The target is the damage-inducible protein DinB from Pseudomonadota.

Target sequence: MQALLPTLFQAKAWANQQLFALLEQQLQALAADTQTAAVRMLNHVWLVEQIFQANLQQQPHGFEALNTPDTPTLAALQARQQASDAWYQQYLRSMDASQLGEAVDFRFVDGKPGRMQRCEMLLHLITHGSYHRGMVGRMLAEAGIRPPKDSLTIFLHQTA

Starting minibinder sequence: GDRDVKVNVDPIRNSKGRVAQLIVVIDNITLTTRVQPDGRLIPISAQGADPRITSEILSAFPNPQAPSEESRRRLRELARRILN

In silico complex, binder last:
């Protein structure tokens, strides 16, 4: 569990880099409403990461919804996501197995109570991110653009 | 020229229109902050910046709810010093 979480977050950061690099080149090839939908979907992923970042640290985050009212530019969102990926990789370097097994009490944005182990909260971010990146990949495929590489097996067999 | 230095200031607003986070990018530096209700900035992470640079960046935002052109200008001057 502990050794796998750092690898999964490294793979998530790599997958984000692949997707944002492709979108840098190809986003404007999508229909205008699809461009907005793709960016807003990835912004939702980023915002959920911020909410869980604060919840993992039992700190306030200041968000009342699961997306922001404004749609960021792609460049701004890329910088946001890079900062979040770096934070999570550092967070995991600071954690041991005992800490990852500890339960955290928090509030969902609707005010309802939640209680999860840190490792479960982190796994949620992996599965949540993969789900939404796949949906953006489908938007690209429907426009005739090959989606970027996103598989863990490809990540694990990369050579520098 | 001094207008060539690129600084990125990203105020992230919540559903009430208030800035909840402020992310500043200067060259290889990324400072992510949480904005408290009283307007004070709390660093979340500081990539590529030592405490002195972090303090200079924070001081550029006396009102993080309304980041100004003066804030951006001060950060461009800081960026020029960093790049030299």
């Amino acid at each position: 569990m502990q050794a796998l979480l750092p690898t999964l977050f490294q793979a998530k950061a790599w997958a984000n880099q692949q997707l944002f690099a492709l979108l840098e080149q190809q986003l404007q090839a999508l229909a205008a409403d699809t461009q907005t939908a793709a960016v807003r979907m990835l912004n939702h992923v980023w915002l959920v990461e911020q909410i869980f970042q604060a919840n993992l640290q039992q700190q306030p985050h200041g968000f009342e919804a699961l997306n922001t009212p404004d749609t960021p530019t792609l460049a701004a969102l890329q910088a946001r996501q890079q900062a979040s990926d770096a934070w999570y990789q550092q967070y995991l370097r600071s954690m041991d197995a005992s800490q990852l097994g500890e339960a955290v009490d928090f509030r969902f944005v609707d005010g309802k109570p939640g209680r999860m182990q840190r490792c479960e909260m982190l796994l949620h971010l992996i599965t949540h991110g993969s789900y939404h990146r796949g949906m953006v990949g489908r938007m690209l495929a429907e426009a005739g653009i090959r989606p970027p590489k996103d598989s863990l097996t490809i990540f694990l067999h990369q050579t520098a | 020229g001094d207008r060539d230095v690129k600084v990125n200031v990203d105020p992230i607003r919540n559903s009430k229109g208030r800035v909840a986070q402020l992310i500043v990018v200067i060259d290889n530096i990324t400072l992510t902050t949480r904005v408290q209700p009283d307007g004070r900035l709390i660093p979340i992470s500081a990539q590529g910046a030592d405490p002195r640079i972090t303090s200079e960046i924070l001081s550029a935002f006396p009102n993080p709810q309304a980041p100004s052109e003066e804030s951006r200008r001060r950060l461009r001057e800081l960026a020029r010093r960093i790049l030299n």

All structures and effects on binding described here are computed, reflecting a prediction model's judgment of the interface rather than any measurement.

The first variant changes binder Ile12 to Asn and Gln21 to His. Both original residues lie against target Trp46 and Phe63; Ile12 also touches target Arg80, and Gln21 hydrogen-bonds to target Gln50. Predicted binding is sharply reduced. The binder cannot be placed reliably, perhaps because polar Asn covers the aromatic patch poorly, though His may share the blame.

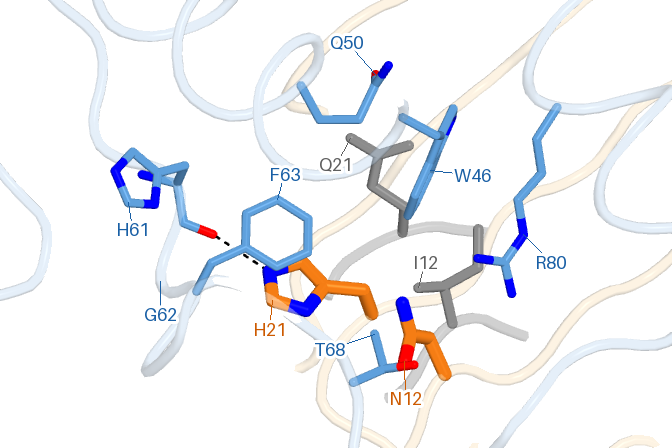
Ile12 to Asn and Gln21 to His near target Trp46, Gln50 and Phe63, with old side chains gray, new ones orange and target residues blue. In every panel, a dashed line is a polar contact in that particular model; some don't hold up in repeat predictions, and the text doesn't count them.

Next, binder Ala20 goes to Val and Thr30 to Ile. Ala20 rests on target Gly62 and Phe63, while Thr30 grazes target Ala83. Predicted binding is improved, and this variant replaces the starting design as the baseline. Val20 keeps the same partners and Ile30 meets target Gln82, although binder Ser15 loses its backbone hydrogen bond to target Glu64. Added nonpolar surface at either site probably tightens the fit.

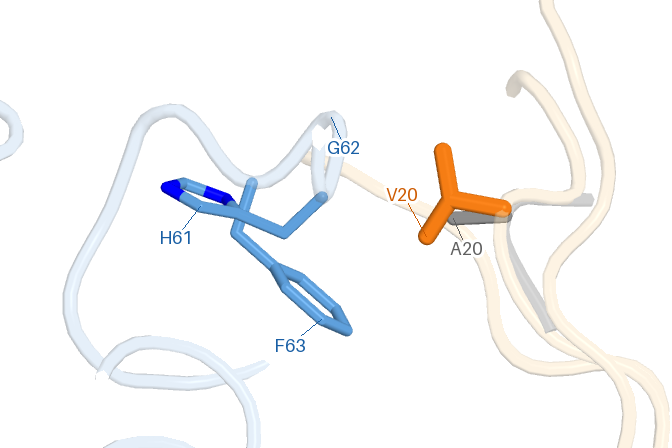
Ala20 to Val beside target Gly62 and Phe63.

Binder Val20, on target Gly62 and Phe63, now returns to Ala, together with Ser45 to Ala, where the serine skims target Ala83 and Trp87. The pair reduces predicted binding. Ala20 retains its partners and Ala45 only brushes Trp87. Binder Ser15 regains its backbone bond and Gln21 gains contact with target Phe63, apparently too little to offset losing valine's bulk or serine's hydroxyl.

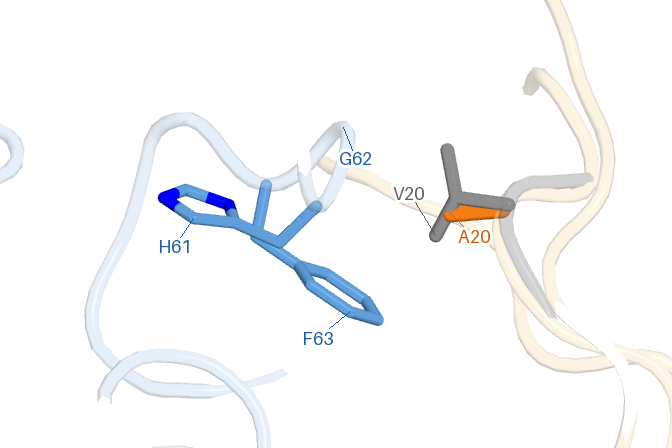
Val20 to Ala beside target Gly62 and Phe63.

Binder Val25 to Leu and Ser45 to Arg alter two light contacts, the first with target Ala79 and the second with Ala83 and Trp87. Here predicted binding is reduced. Leu25 remains marginal, while Arg45 lies against target Ala86 and Trp87. These contacts do not explain the loss, although a long, charged side chain may be costly to accommodate there.

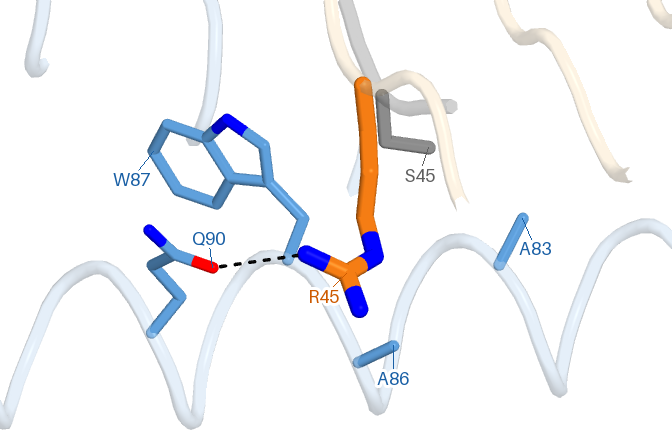
Ser45 to Arg near target Ala83, Ala86 and Trp87.

Another variant combines binder Ser15 to Ala with Leu22 to Ala. Ser15, in a loop, hydrogen-bonds to target Glu64; Leu22, on the second strand, has no lasting target contact. Predicted binding is reduced. Ala15 loses the bond and merely grazes target Ala65 and Pro69, and Ala22 stays out of contact. The lost bond need not be the cause, since Leu22 may support the binder's own fold.

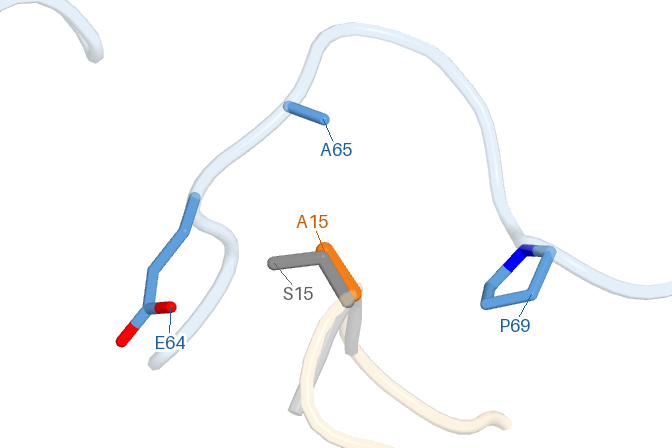
Ser15 to Ala near target Glu64, Ala65 and Pro69.

The next substitutions are binder Ile23 to Val and Arg34 to Trp. Ile23 leans on target Arg80, and Arg34 hydrogen-bonds to the backbone of target Pro60. With these, predicted binding is improved, and both enter the baseline. Trp34 nestles against target Gln50, Ala54, His61 and Phe63 and hydrogen-bonds to Gln53. Val23 scarcely reaches Arg80, while binder Ile30 picks up target Ala79. Tryptophan, offering a broad ring and a hydrogen-bond donor, is the likelier contributor, but it is not tested alone.

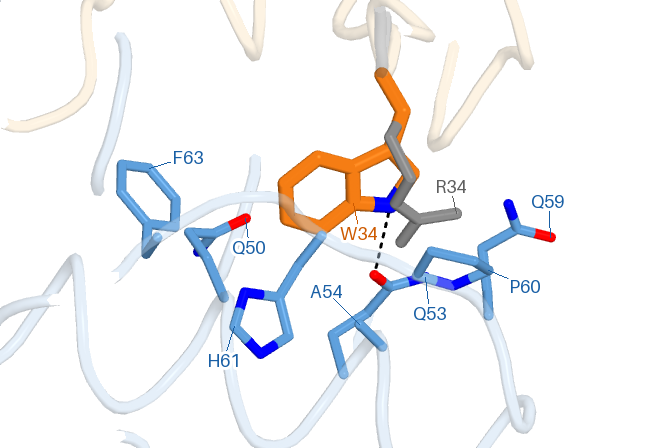
Arg34 to Trp among target Gln50, Gln53, Ala54, His61 and Phe63.

Binder Ile30 to Met is then paired with Trp34 to Arg. Ile30 sits on target Ala79 and Gln82, and Trp34 fills the site just described. Predicted binding is reduced. Met30 touches target Ala79 and Ala83, Arg34 hydrogen-bonds to target Gln53, Gln57 and Gln59, and binder Gln47 leaves target Ala86. Surface hydrogen bonds compete with water, so they may be a poor exchange for ring packing, though Met30 could also matter.

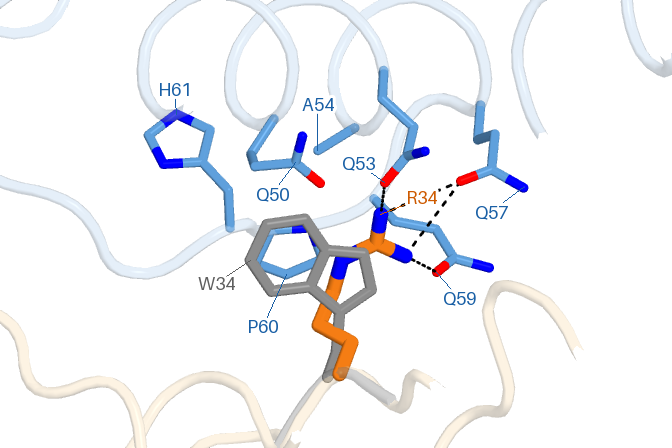
Trp34 to Arg near target Gln53, Gln57 and Gln59.

On neighboring binder strands come Thr32 to Ser and Gln47 to Ile. Thr32 brushes target Ala83, and Gln47 contacts target Ala86. This combination improves predicted binding and becomes the baseline. Ser32 remains peripheral, while Ile47 spans target Gln82 and Ala86. Binder Val23 now meets target Ala79, and binder Ser45 settles against target Ala83, hydrogen-bonding to its backbone. Together, the substitutions seem to seat the sheet more snugly on this target helix.

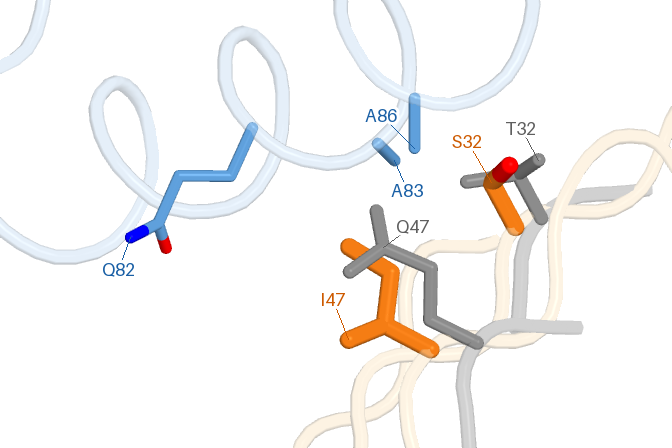
Gln47 to Ile and Thr32 to Ser beside target Gln82, Ala83 and Ala86.

Binder Ile12 to Asp and Val23 to Asp follow. Ile12 covers target Trp46, Phe63 and Arg80, and Val23 touches target Ala79. Predicted binding is greatly reduced, and no dependable arrangement of the complex emerges. Stripping water from carboxylates to press them against nonpolar surface is probably too costly, even with the target's positive Arg80 nearby.

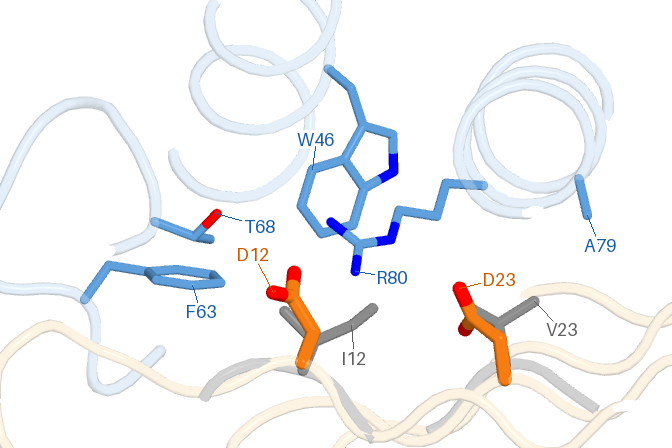
Ile12 to Asp and Val23 to Asp, overlaid on the baseline pose, near target Trp46, Phe63, Ala79 and Arg80.

A further variant carries binder Arg13 to Leu and Ile44 to Phe. Arg13 skims target Phe63, Thr68 and Pro69, while Ile44 rests on target Trp87. Predicted binding is essentially unchanged, so the baseline stays. Leu13 makes only glancing contacts. Phe44 keeps Trp87 and adds target Gln53, but binder Gln21 loses target Trp46, so gain and loss may cancel.

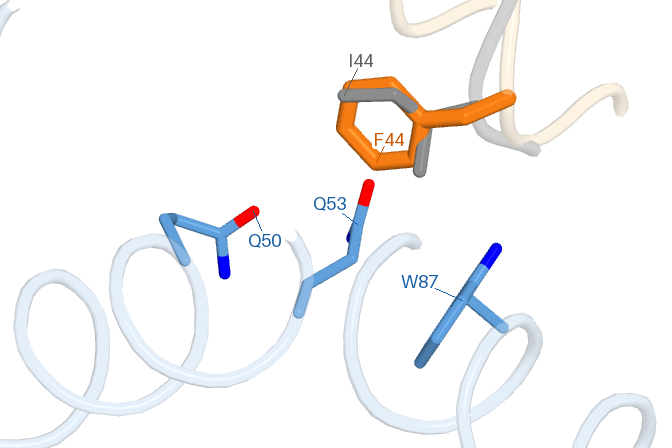
Ile44 to Phe near target Gln53 and Trp87.

Now binder Val23, on target Ala79, goes to Ala, and binder Ser45, bonded to the backbone of target Ala83, goes to Leu. The result is a large reduction in predicted binding. Ala23 has no persistent contact, and Leu45 trades Ala83 for target Ala86 and Trp87. Ala, Arg and Leu at position 45 have each accompanied a loss, suggesting that small, polar serine suits it, although each came with a second substitution.

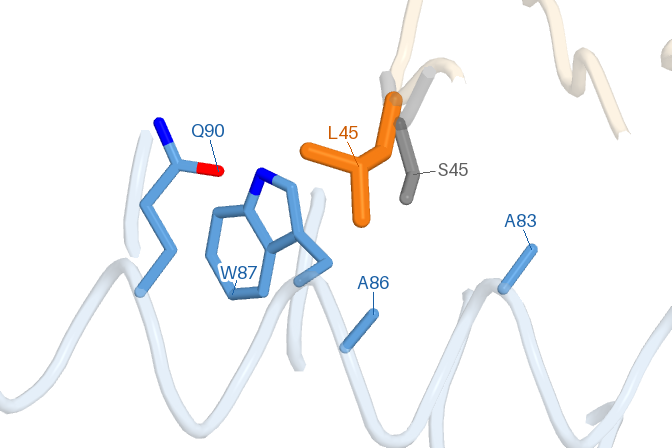
Ser45 to Leu near target Ala83, Ala86 and Trp87.

Binder Ile12 to Trp is tried with Gln21 to Leu. Ile12 contacts target Trp46, Phe63 and Arg80; Gln21 touches Trp46 and hydrogen-bonds to target Gln50. Predicted binding is strongly reduced, with no trustworthy placement of the binder. Hydrophobicity alone seems insufficient: tryptophan may be too large for this site, and leucine's side chain cannot hydrogen-bond.

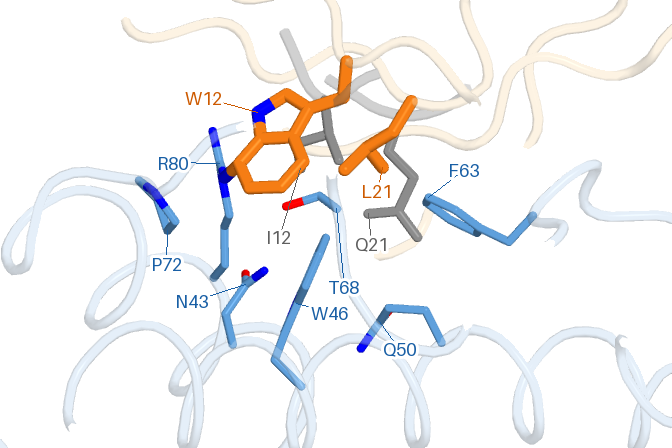
Ile12 to Trp and Gln21 to Leu near target Trp46, Gln50, Phe63 and Arg80.

Next come binder Arg13 to Met and Ser15 to Val. Arg13 lightly touches target Phe63, Thr68 and Pro69, and Ser15 bonds to target Glu64 through both backbone and side chain. Predicted binding is about the same, and neither substitution is kept. Met13 stays peripheral, Val15 loses both bonds, and binder Ile44 gains target Gln53. Those bonds therefore look dispensable, which casts more suspicion on the earlier Leu22 to Ala.

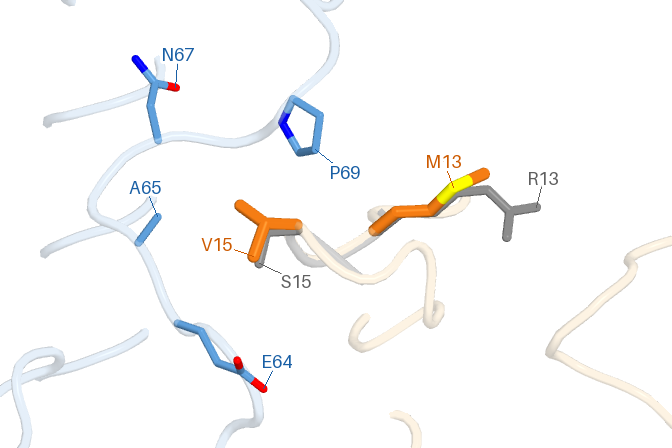
Ser15 to Val and Arg13 to Met near target Glu64, Ala65, Asn67 and Pro69.

Binder Asp10 to Tyr is combined with Trp34 to Ser. Asp10 forms a salt bridge with target Arg80, and Trp34 contacts target Gln50, Gln53, Ala54, His61 and Phe63. This variant greatly reduces predicted binding. Tyr10 lies on target Ala76 and Ala79, and Ser34 holds no stable contact. Binder Asn14 and Ile30 also lose target Phe63 and Ala79, respectively. Removing the charge pair, the ring or both could account for the drop.

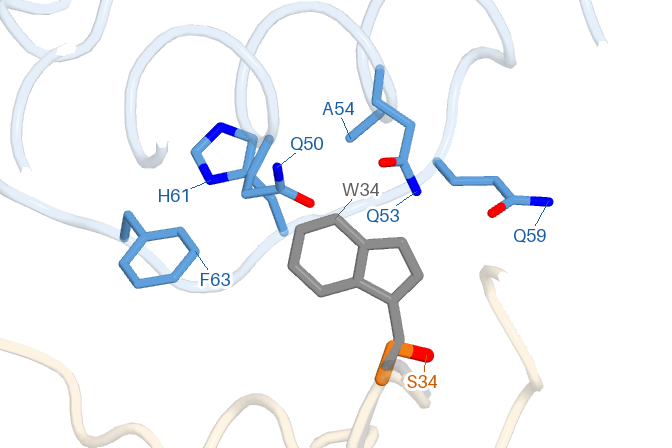
Trp34 to Ser among target Gln50, Gln53, Ala54, His61 and Phe63.

Binder Asp10 to Lys comes with Ile42 to Val. Asp10 pairs with target Arg80, whereas Ile42 only grazes target Gln59. Predicted binding is sharply reduced. Lys10 touches target Ala76 and Val42 falls out of contact; binder Val23 loses target Ala79, while Ile44 gains target Gln53. Because Ile42 was marginal at the interface, replacing a salt bridge with like charges is the more plausible cause.

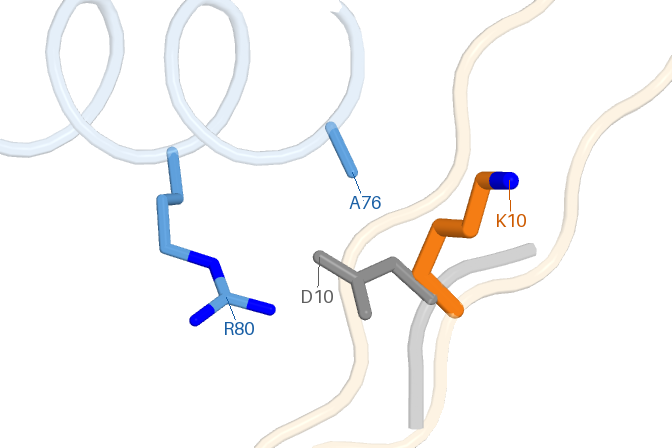
Asp10 to Lys near target Ala76 and Arg80.

The best design overall carries Ala20 to Val, Ile23 to Val, Thr30 to Ile, Thr32 to Ser, Arg34 to Trp and Gln47 to Ile. Its predicted binding is greatly improved over the start, and its interface is modelled with confidence.

Final sequence: GDRDVKVNVDPIRNSKGRVVQLVVVIDNIILSTWVQPDGRLIPISAIGADPRITSEILSAFPNPQAPSEESRRRLRELARRILN

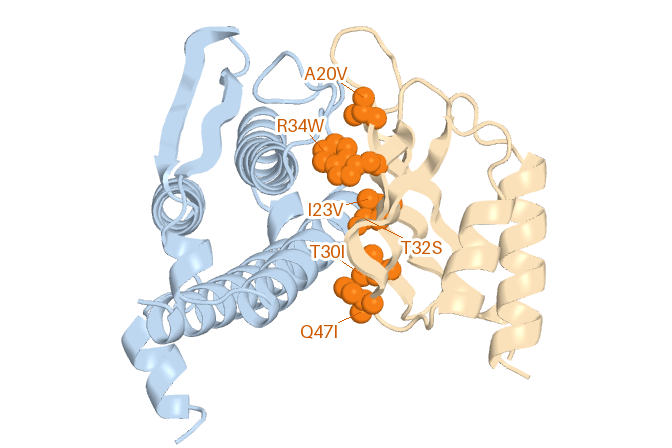
The final complex, with the target pale blue, the binder pale orange and side chains that differ from the start as orange spheres.

Against this target, the predictions favor a binder that covers both an aromatic patch and an alanine-rich helix face, though paired substitutions leave individual preferences as inferences. Around target Trp46 and Phe63, they favor medium, branched nonpolar residues at binder positions 12 and 20, Gln21 to bond with target Gln50, and Trp34 to combine broad packing with a bond to target Gln53. Along the target helix from Ala79 to Trp87, they favor aliphatic residues at binder positions 23, 30 and 47, Ile or Phe at 44, small polar residues at 32 and 45, and an acidic residue at 10 facing target Arg80.

Binder positions 13 and 15 appear more tolerant. The predictions argue against polar or oversized residues at 12, a charged or very short side chain at 23, bulk at 45, a positive charge at 10, and giving up the ring at 34.